# Editing a minibinder against ClpS

The target is the ATP-dependent Clp protease adapter ClpS from an unclassified Kocuria.

Target sequence: MVSQSAQNLPVASESAAETSPESAPSSDVGLLERPTEDTPWRVIVWNDPVNLMSYVTYVFRAHFHYSESKARSLMMAVHQDGKAVVFTGGREEAERHTSAMHGYGLWATFDKDGG

Starting binder sequence: GDEAERALFEAFREMNREFRAGYPDLYERYRRMPPEPLRENPELYTPPPEAIEAFERLFERAMRRLRRRYPGIDVELELL

Structure prediction before any mutation:
Amino acid sequence: MVSQSAQNLPVASESAAETSPESAPSSDVGLLERPTEDTPWRVIVWNDPVNLMSYVTYVFRAHFHYSESKARSLMMAVHQDGKAVVFTGGREEAERHTSAMHGYGLWATFDKDGG
Amino acid sequence: GDEAERALFEAFREMNREFRAGYPDLYERYRRMPPEPLRENPELYTPPPEAIEAFERLFERAMRRLRRRYPGIDVELELL
């Protein structure tokens, strides 16, 4: 009947066991990604009239390892809105991803988020 | 399945590469810039109608080759 102090057990086991909406809150990940004044770099793919919707979807799946639904959602944003932010992160990563998009024949740029 | 999907992706990469070889300035120059500087000169990034037709022929050729190996493959030509 001996247990460590409550802070050891409740912190780790309760958040892990109870309300993960992965089983539960993937939103916790979103909260940890909440930006500060240090805005990340973004990779933007622009609408290109001589690319295929299915090809672009597959590039996003193959390169970023996104799910089919996320990749298709991003492709639809490119198609419908003229652009989509397909990645955010550090500058070197954004530059590498942009170069990879160019290698796939996509119209892509990277910049610092306008914050 | 997975083999057919990978073959389809590689066929698309090949047709994209072949198309770019025919239009290098359109692809290598303007696909690296945001659209705002290009807006005043739309011909610099807008493929002419014959280029779109060539792209469509490349798609048809790629699909014909893939259907011989994967008869159930069914992909629509849907331009971005």

All structures and binding effects described here are computed predictions, not laboratory measurements.

## Trial 1: Phe12→Leu + Arg39→Gln

The binder's Phe12, in helix 1, rests against target Leu52, Ser54 and Tyr55, while its Arg39, in helix 3, has no lasting target contact. The edited design is predicted to bind better than the start and becomes the running best.

Leu12 keeps only target Tyr55, and binder Arg31 loses its contact with target Trp107 and its salt bridge to Asp48. Leucine may fit more comfortably than a rigid ring, though this trial cannot separate the edits.

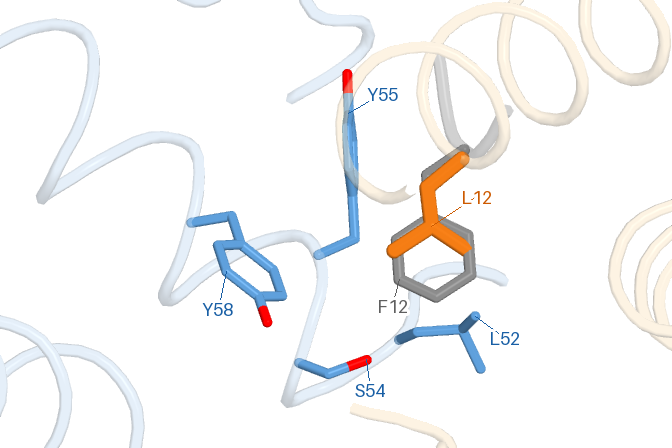
Phe12→Leu beside target Leu52, Ser54, Tyr55 and Tyr58, with the old side chain gray, the new one orange and target residues blue. The close-ups each come from a single predicted structure, whose polar contacts are dashed; some don't hold up in repeat predictions, and the text doesn't count them.

## Trial 2: Tyr30→His + Leu77→Val

In helix 2, binder Tyr30 lies against target Asp48 and Trp107, and its backbone hydrogen-bonds to the latter. Leu77, in the binder's tail, touches target Leu52. The modelled interface deteriorates, and both edits are dropped.

His30 retains only the backbone bond, and Val77 hardly reaches target Leu52. The lost packing probably outweighs the new links from binder Glu76 to target Ser54 and Arg72.

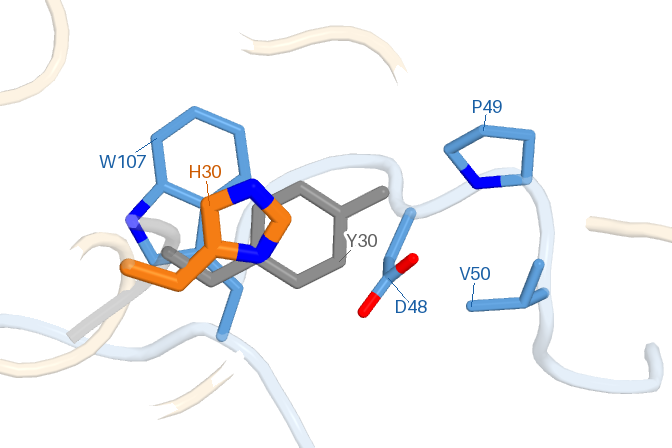
Tyr30→His with target Asp48, Pro49, Val50 and Trp107.

## Trial 3: Glu10→Phe + Pro47→Phe

Binder Glu10, in helix 1, has no regular target partner, while the loop residue Pro47 sits against target Pro49 and Val50. The pair is predicted to impair binding and is discarded.

Phe10 finds no partner, and Phe47 meets the same residues as proline did. Binder Phe55 and Leu80 lose touch with target Asn51 and Asp48, respectively, perhaps because a bulky ring in place of proline disturbs the loop's fit.

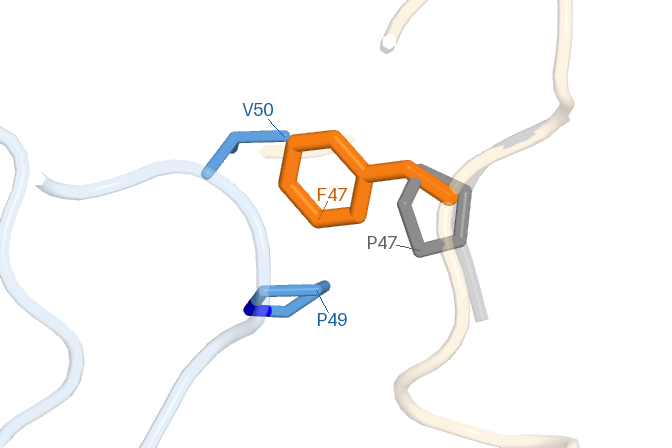
Pro47→Phe by target Pro49 and Val50, with the old binder laid onto the new pose.

## Trial 4: Leu26→Asn + Phe55→His

Binder Leu26, in helix 2, grazes target Val50, and binder Phe55, in helix 4, covers target Val50, Asn51 and Leu52. This variant is predicted to bind far more weakly, so the running best stands.

Asn26 makes no stable contact. His55 hydrogen-bonds to the backbone of target Val50 but leaves Asn51 and Leu52, and the binder's tail also loses packing there. A polar bond seems a poor substitute for hydrophobic cover.

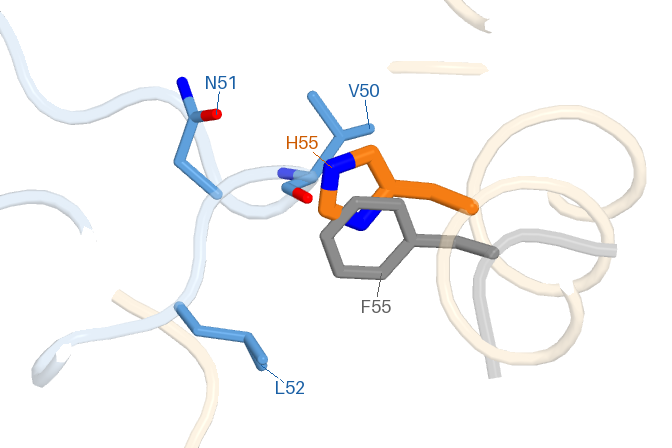
Phe55→His with target Val50, Asn51 and Leu52.

## Trial 5: Leu8→Val + Leu12→Pro

Both leucines belong to binder helix 1, where Leu8 touches target Tyr58 and Leu12 touches target Tyr55. The edits are predicted to diminish binding severely, and neither is kept.

The variant cannot be placed reliably on the target, so its contacts are unknown. Helix damage is a likely cause: proline lacks the amide hydrogen needed for helical bonding, and β-branched valine suits helices less well than leucine.

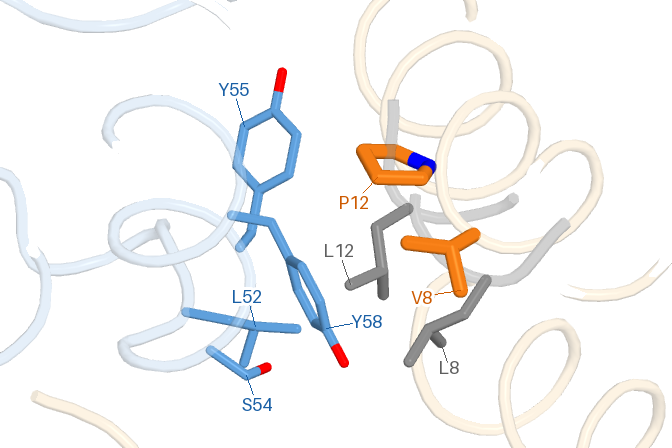
Leu8→Val + Leu12→Pro laid onto the earlier pose, with target Leu52, Ser54, Tyr55 and Tyr58.

## Trial 6: Ile52→Leu

Ile52, in binder helix 4, only brushes target Val50. Predicted binding is essentially unchanged, and the edit is not adopted.

The leucine skims target Pro49 and Val50. Swapping similar hydrophobic side chains at the rim of the interface presumably alters little buried surface.

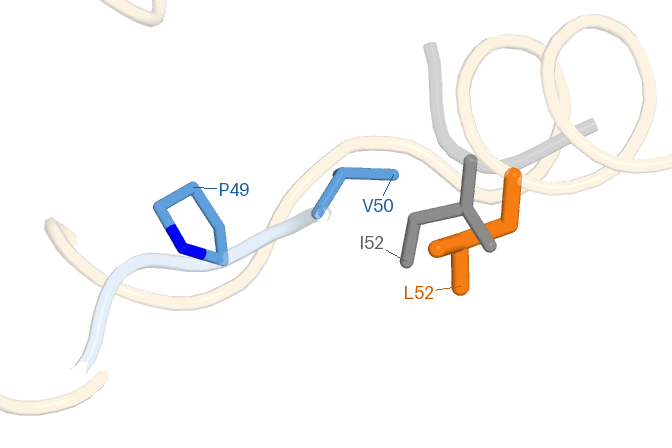
Ile52→Leu near target Pro49 and Val50.

## Trial 7: Asn16→Ile + Leu77→Phe

Binder Asn16, in helix 1, hydrogen-bonds to target Asn51 and leans on Tyr55. In the binder's tail, Leu77 meets target Leu52. Together the edits are predicted to boost binding, and both enter the running best.

Ile16 gives up the hydrogen bond but stays against target Tyr55, and Phe77 stays on target Leu52. Binder Arg13 and Tyr27 gain bonds to the backbones of target Gly103 and Val50, respectively, while binder Tyr30 loses its bond to target Trp107. Greater hydrophobic burial may explain the gain, though neither edit can be credited alone.

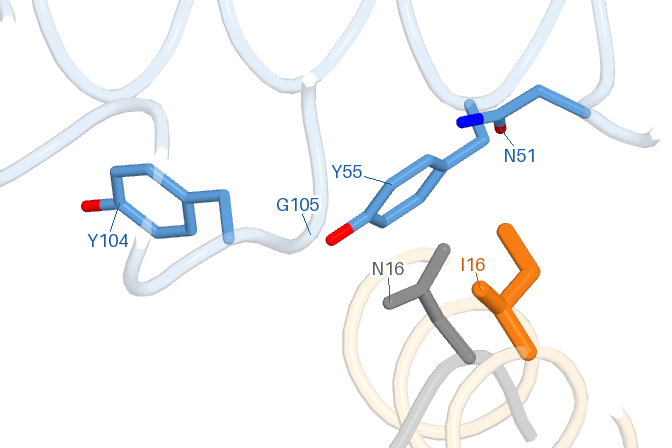
Asn16→Ile with target Asn51, Tyr55, Tyr104 and Gly105.

## Trial 8: Leu12→Phe

Binder Leu12 now touches target Tyr55 and Tyr58, and this edit restores the starting residue. The modelled interface deteriorates sharply, so leucine stays.

Phe12 contacts target Leu52 and Tyr55. Binder Met15 loses target Leu52, and the bonds just gained by binder Arg13 and Tyr27 give way to others. This isolated edit shows the predicted preference for leucine, plausibly because the ring pushes neighboring side chains out of position.

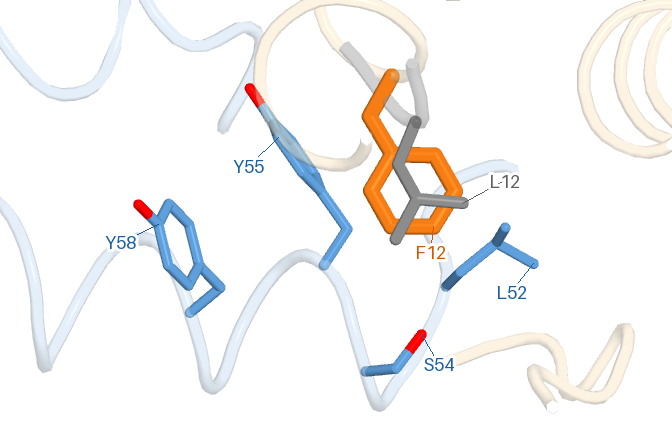
Leu12→Phe with target Leu52, Ser54, Tyr55 and Tyr58.

## Trial 9: Phe55→Leu

Binder Phe55 spans target Val50, Asn51 and Leu52. With leucine there, the design is predicted to bind about as well, and the running best is retained.

Leu55 reaches only target Val50, and hydrogen bonds elsewhere rearrange. Histidine also lost that reach in trial 4, so the large penalty there may reflect polarity or the accompanying edit more than size.

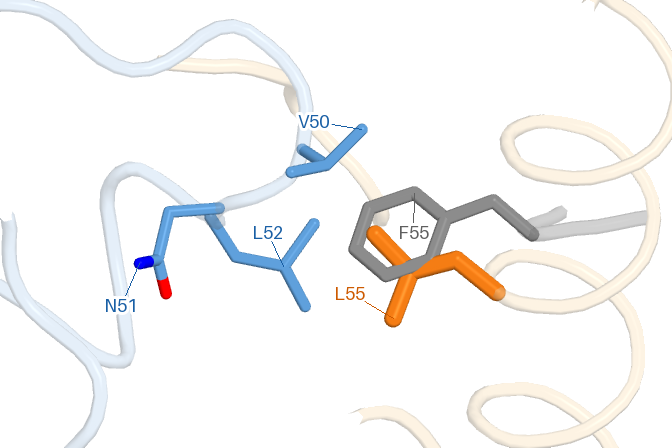
Phe55→Leu with target Val50, Asn51 and Leu52.

## Trial 10: Arg13→His + Phe59→Ala

From helix 1, binder Arg13 lies along target Tyr55 and Tyr104 and bonds to the Gly103 backbone. From helix 4, binder Phe59 touches target Leu52. The variant is predicted to bind much worse and is set aside.

His13 hydrogen-bonds to target Tyr55 and keeps Tyr104 but misses Gly103, while Ala59 still meets target Leu52. Both replacements are shorter and probably bury less surface, even where a contact survives.

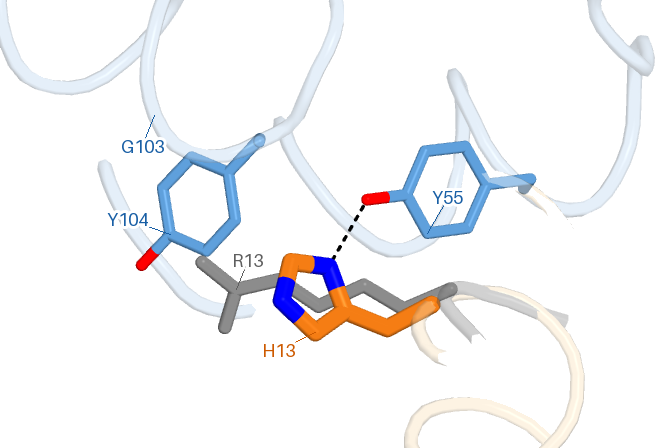
Arg13→His with target Tyr55, Gly103 and Tyr104.

## Trial 11: Leu12→Phe + Tyr45→Arg

Binder Leu12 sits against target Tyr55 and Tyr58, and Tyr45, in a binder loop, just reaches target Pro49. The combination is predicted to diminish binding and is not carried forward.

Phe12 spreads over target Leu52, Ser54, Tyr55 and Tyr58, and Arg45 hydrogen-bonds to target Asn47. As in trial 8, binder Tyr27 loses its bond to target Val50, which suggests that the ring again disturbs the fit despite touching more.

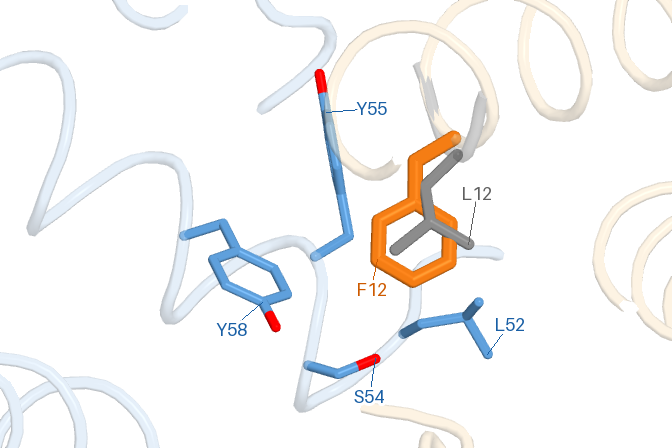
Leu12→Phe amid target Leu52, Ser54, Tyr55 and Tyr58.

## Trial 12: Glu36→Gly + Glu56→Lys

Neither binder Glu36, in helix 3, nor Glu56, in helix 4, consistently touches the target. The modelled interface holds about level, and the edits are left behind.

The new residues also lack lasting contacts, which probably explains why even a charge reversal matters so little.

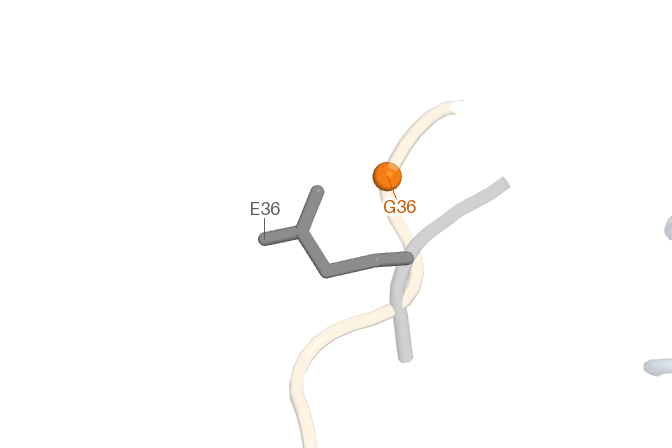
Glu36→Gly, with no target residue close enough to draw.

## Trial 13: Phe9→Tyr

Phe9, in binder helix 1, nestles among target Tyr55, Tyr58, Val59, Ala62 and Tyr104. Adding a hydroxyl is predicted to impair binding, so phenylalanine remains.

Tyr9 keeps the target's tyrosines but loses Val59 and Ala62. Those nonpolar side chains offer a hydroxyl no hydrogen-bond partner, so the ring probably cannot settle as deeply.

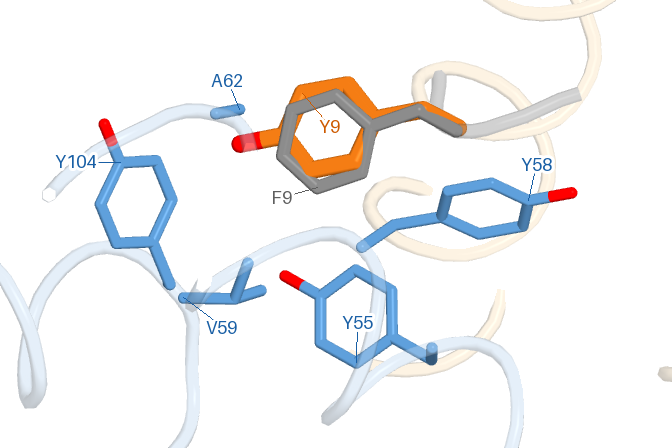
Phe9→Tyr with target Tyr55, Tyr58, Val59, Ala62 and Tyr104.

## Trial 14: Met33→Ala

Met33, in the loop after binder helix 2, makes glancing contact with target Trp107. The alanine variant is predicted to bind more tightly and becomes the running best.

Ala33 settles against target Trp46, which binder Pro35 leaves. The backbone of binder Arg29 now bonds to target Trp107, while binder Tyr30 gains contact with target Asp48 and bonds through its backbone to His102. Removing a long, little-used side chain apparently lets this segment reseat.

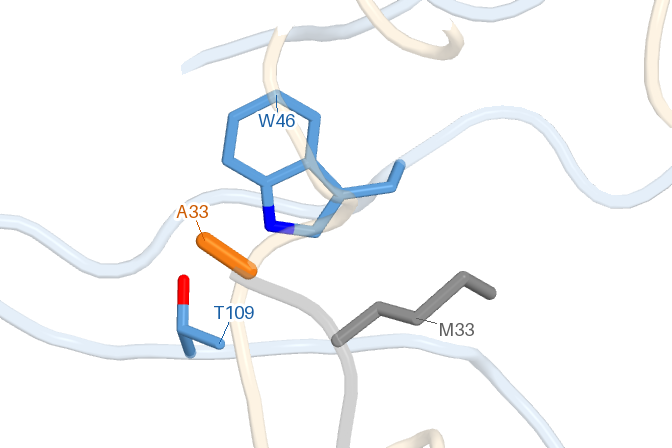
Met33→Ala by target Trp46 and Thr109, with the old binder laid onto the new pose.

## Trial 15: Phe19→Trp

Phe19, in binder helix 1, presses against target Val50. Tryptophan here is predicted to bind worse and is not kept.

Trp19 touches that same valine, and binder Arg13 regains its bond to target Gly103. The contacts do not explain the decline.

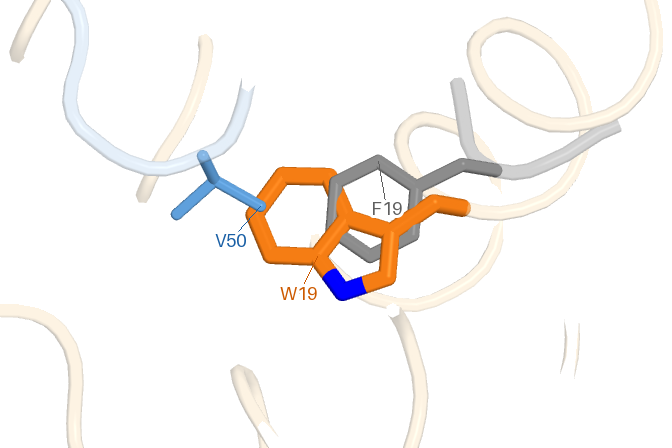
Phe19→Trp beside target Val50.

## Trial 16: Tyr27→Trp + Leu38→Met

Binder Tyr27, in helix 2, lies over target Gly105, and binder Leu38, in helix 3, meets target Trp107. The modelled interface deteriorates greatly, and both edits are rejected.

The replacements keep those partners, and Met38 adds target Pro49. However, the contacts that binder Arg29 and Tyr30 gained in trial 14 vanish, suggesting that one or both edits undo that segment's seating.

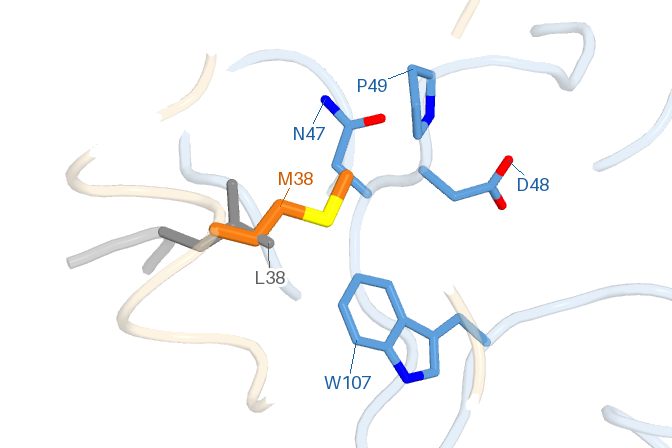
Leu38→Met with target Asn47, Asp48, Pro49 and Trp107.

## Trial 17: Glu5→Pro

Near the start of helix 1, binder Glu5 forms a salt bridge with target Arg61. The proline variant is predicted to bind more weakly, leaving the running best in place.

Pro5 has no stable target contact. Losing the charge pair is the simplest explanation, although proline may also distort the helix.

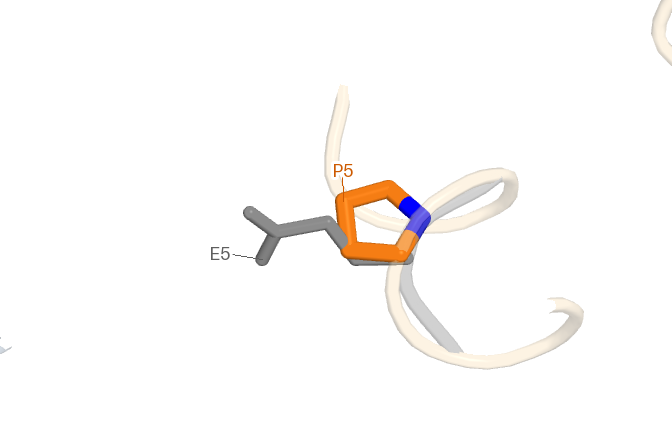
Glu5→Pro, with the old binder laid onto the new pose and no target residue near enough to draw.

## Trial 18: Arg65→Glu + Val75→Glu

Binder Arg65, in helix 4, has no persistent target contact, and Val75, in the binder's tail, lightly touches target Ser54. These edits are predicted to impair binding heavily and are dropped.

Neither glutamate engages the target, yet the binder shifts: its Glu5 loses target Arg61, and its Phe9 loses target Tyr55 and Tyr58. The added negative charge or the loss of valine may unsettle the binder's own fold.

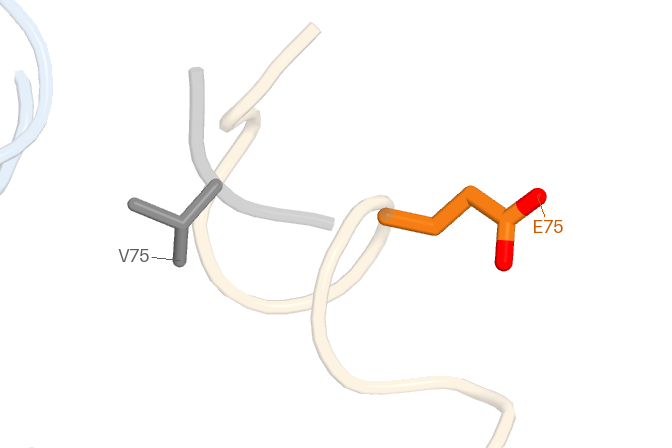
Val75→Glu, with the old binder laid onto the new pose and no target residue within drawing range.

## Trial 19: Leu12→Trp + Glu78→Ala

Binder Leu12 touches target Tyr55, while Glu78, in the binder's tail, lies against target Met53 and pairs with it backbone to backbone. The design is predicted to bind far worse, and neither edit survives.

No dependable bound arrangement emerges. Alanine could in principle keep the backbone bond, so crowding by tryptophan is the likelier cause, consistent with phenylalanine's behavior at position 12, though the edits are not separated.

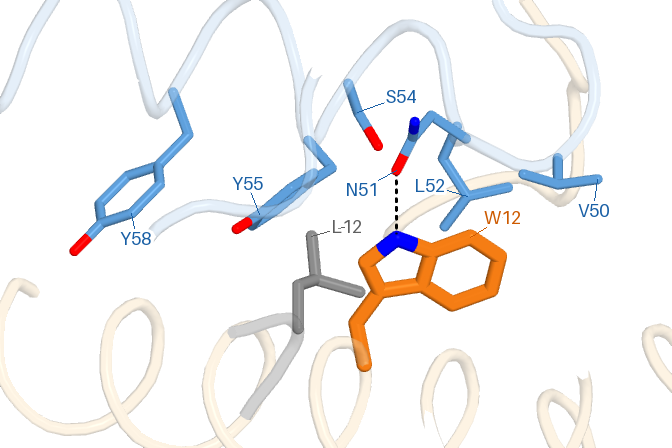
Leu12→Trp with target Val50, Asn51, Leu52, Ser54, Tyr55 and Tyr58.

## The resulting design

The overall best comes from trial 14 and carries Phe12→Leu + Asn16→Ile + Met33→Ala + Arg39→Gln + Leu77→Phe. It is predicted to bind far better than the start, and its interface is modelled with confidence.

Final binder sequence: GDEAERALFEALREMIREFRAGYPDLYERYRRAPPEPLQENPELYTPPPEAIEAFERLFERAMRRLRRRYPGIDVEFELL

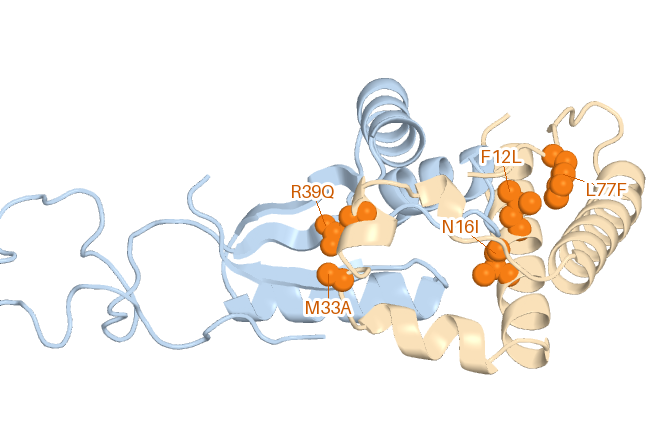
The final complex, with the target pale blue, the binder pale orange and side chains that differ from the start as orange spheres.

## What ClpS wants from a binder

Along binder helix 1, the predictions favor hydrophobic side chains of well-matched size. Position 9 suits phenylalanine, without a hydroxyl, among target Tyr55, Tyr58, Val59, Ala62 and Tyr104. Position 12 prefers leucine to an aromatic ring, and position 19 prefers phenylalanine to tryptophan. The favored helix also has Glu5 paired with target Arg61, a long Arg13 across target Tyr55 and Tyr104, and Ile16, though the last two were only edited alongside other positions.

Target Pro49, Val50 and Leu52 appear to want nonpolar cover, supplied by binder Pro47, Phe55, Phe59 and Phe77, with leucine tolerated at 55. In the binder's tail, Glu78 and Leu80 make backbone bonds to target Met53 and Asn51, respectively, and the never-edited Leu80 reaches target Val56, Met75 and Val78. Near target Trp46 and Trp107, the predictions favor a small residue at binder position 33, with Tyr27, Tyr30 and Leu38 retained.

The predictions argue against proline in helix 1, larger rings where a side chain already fits, polar groups on hydrophobic patches, and the paired glutamates at binder positions 65 and 75. They favor side chains that let the whole interface sit well, even over ones that add contacts of their own.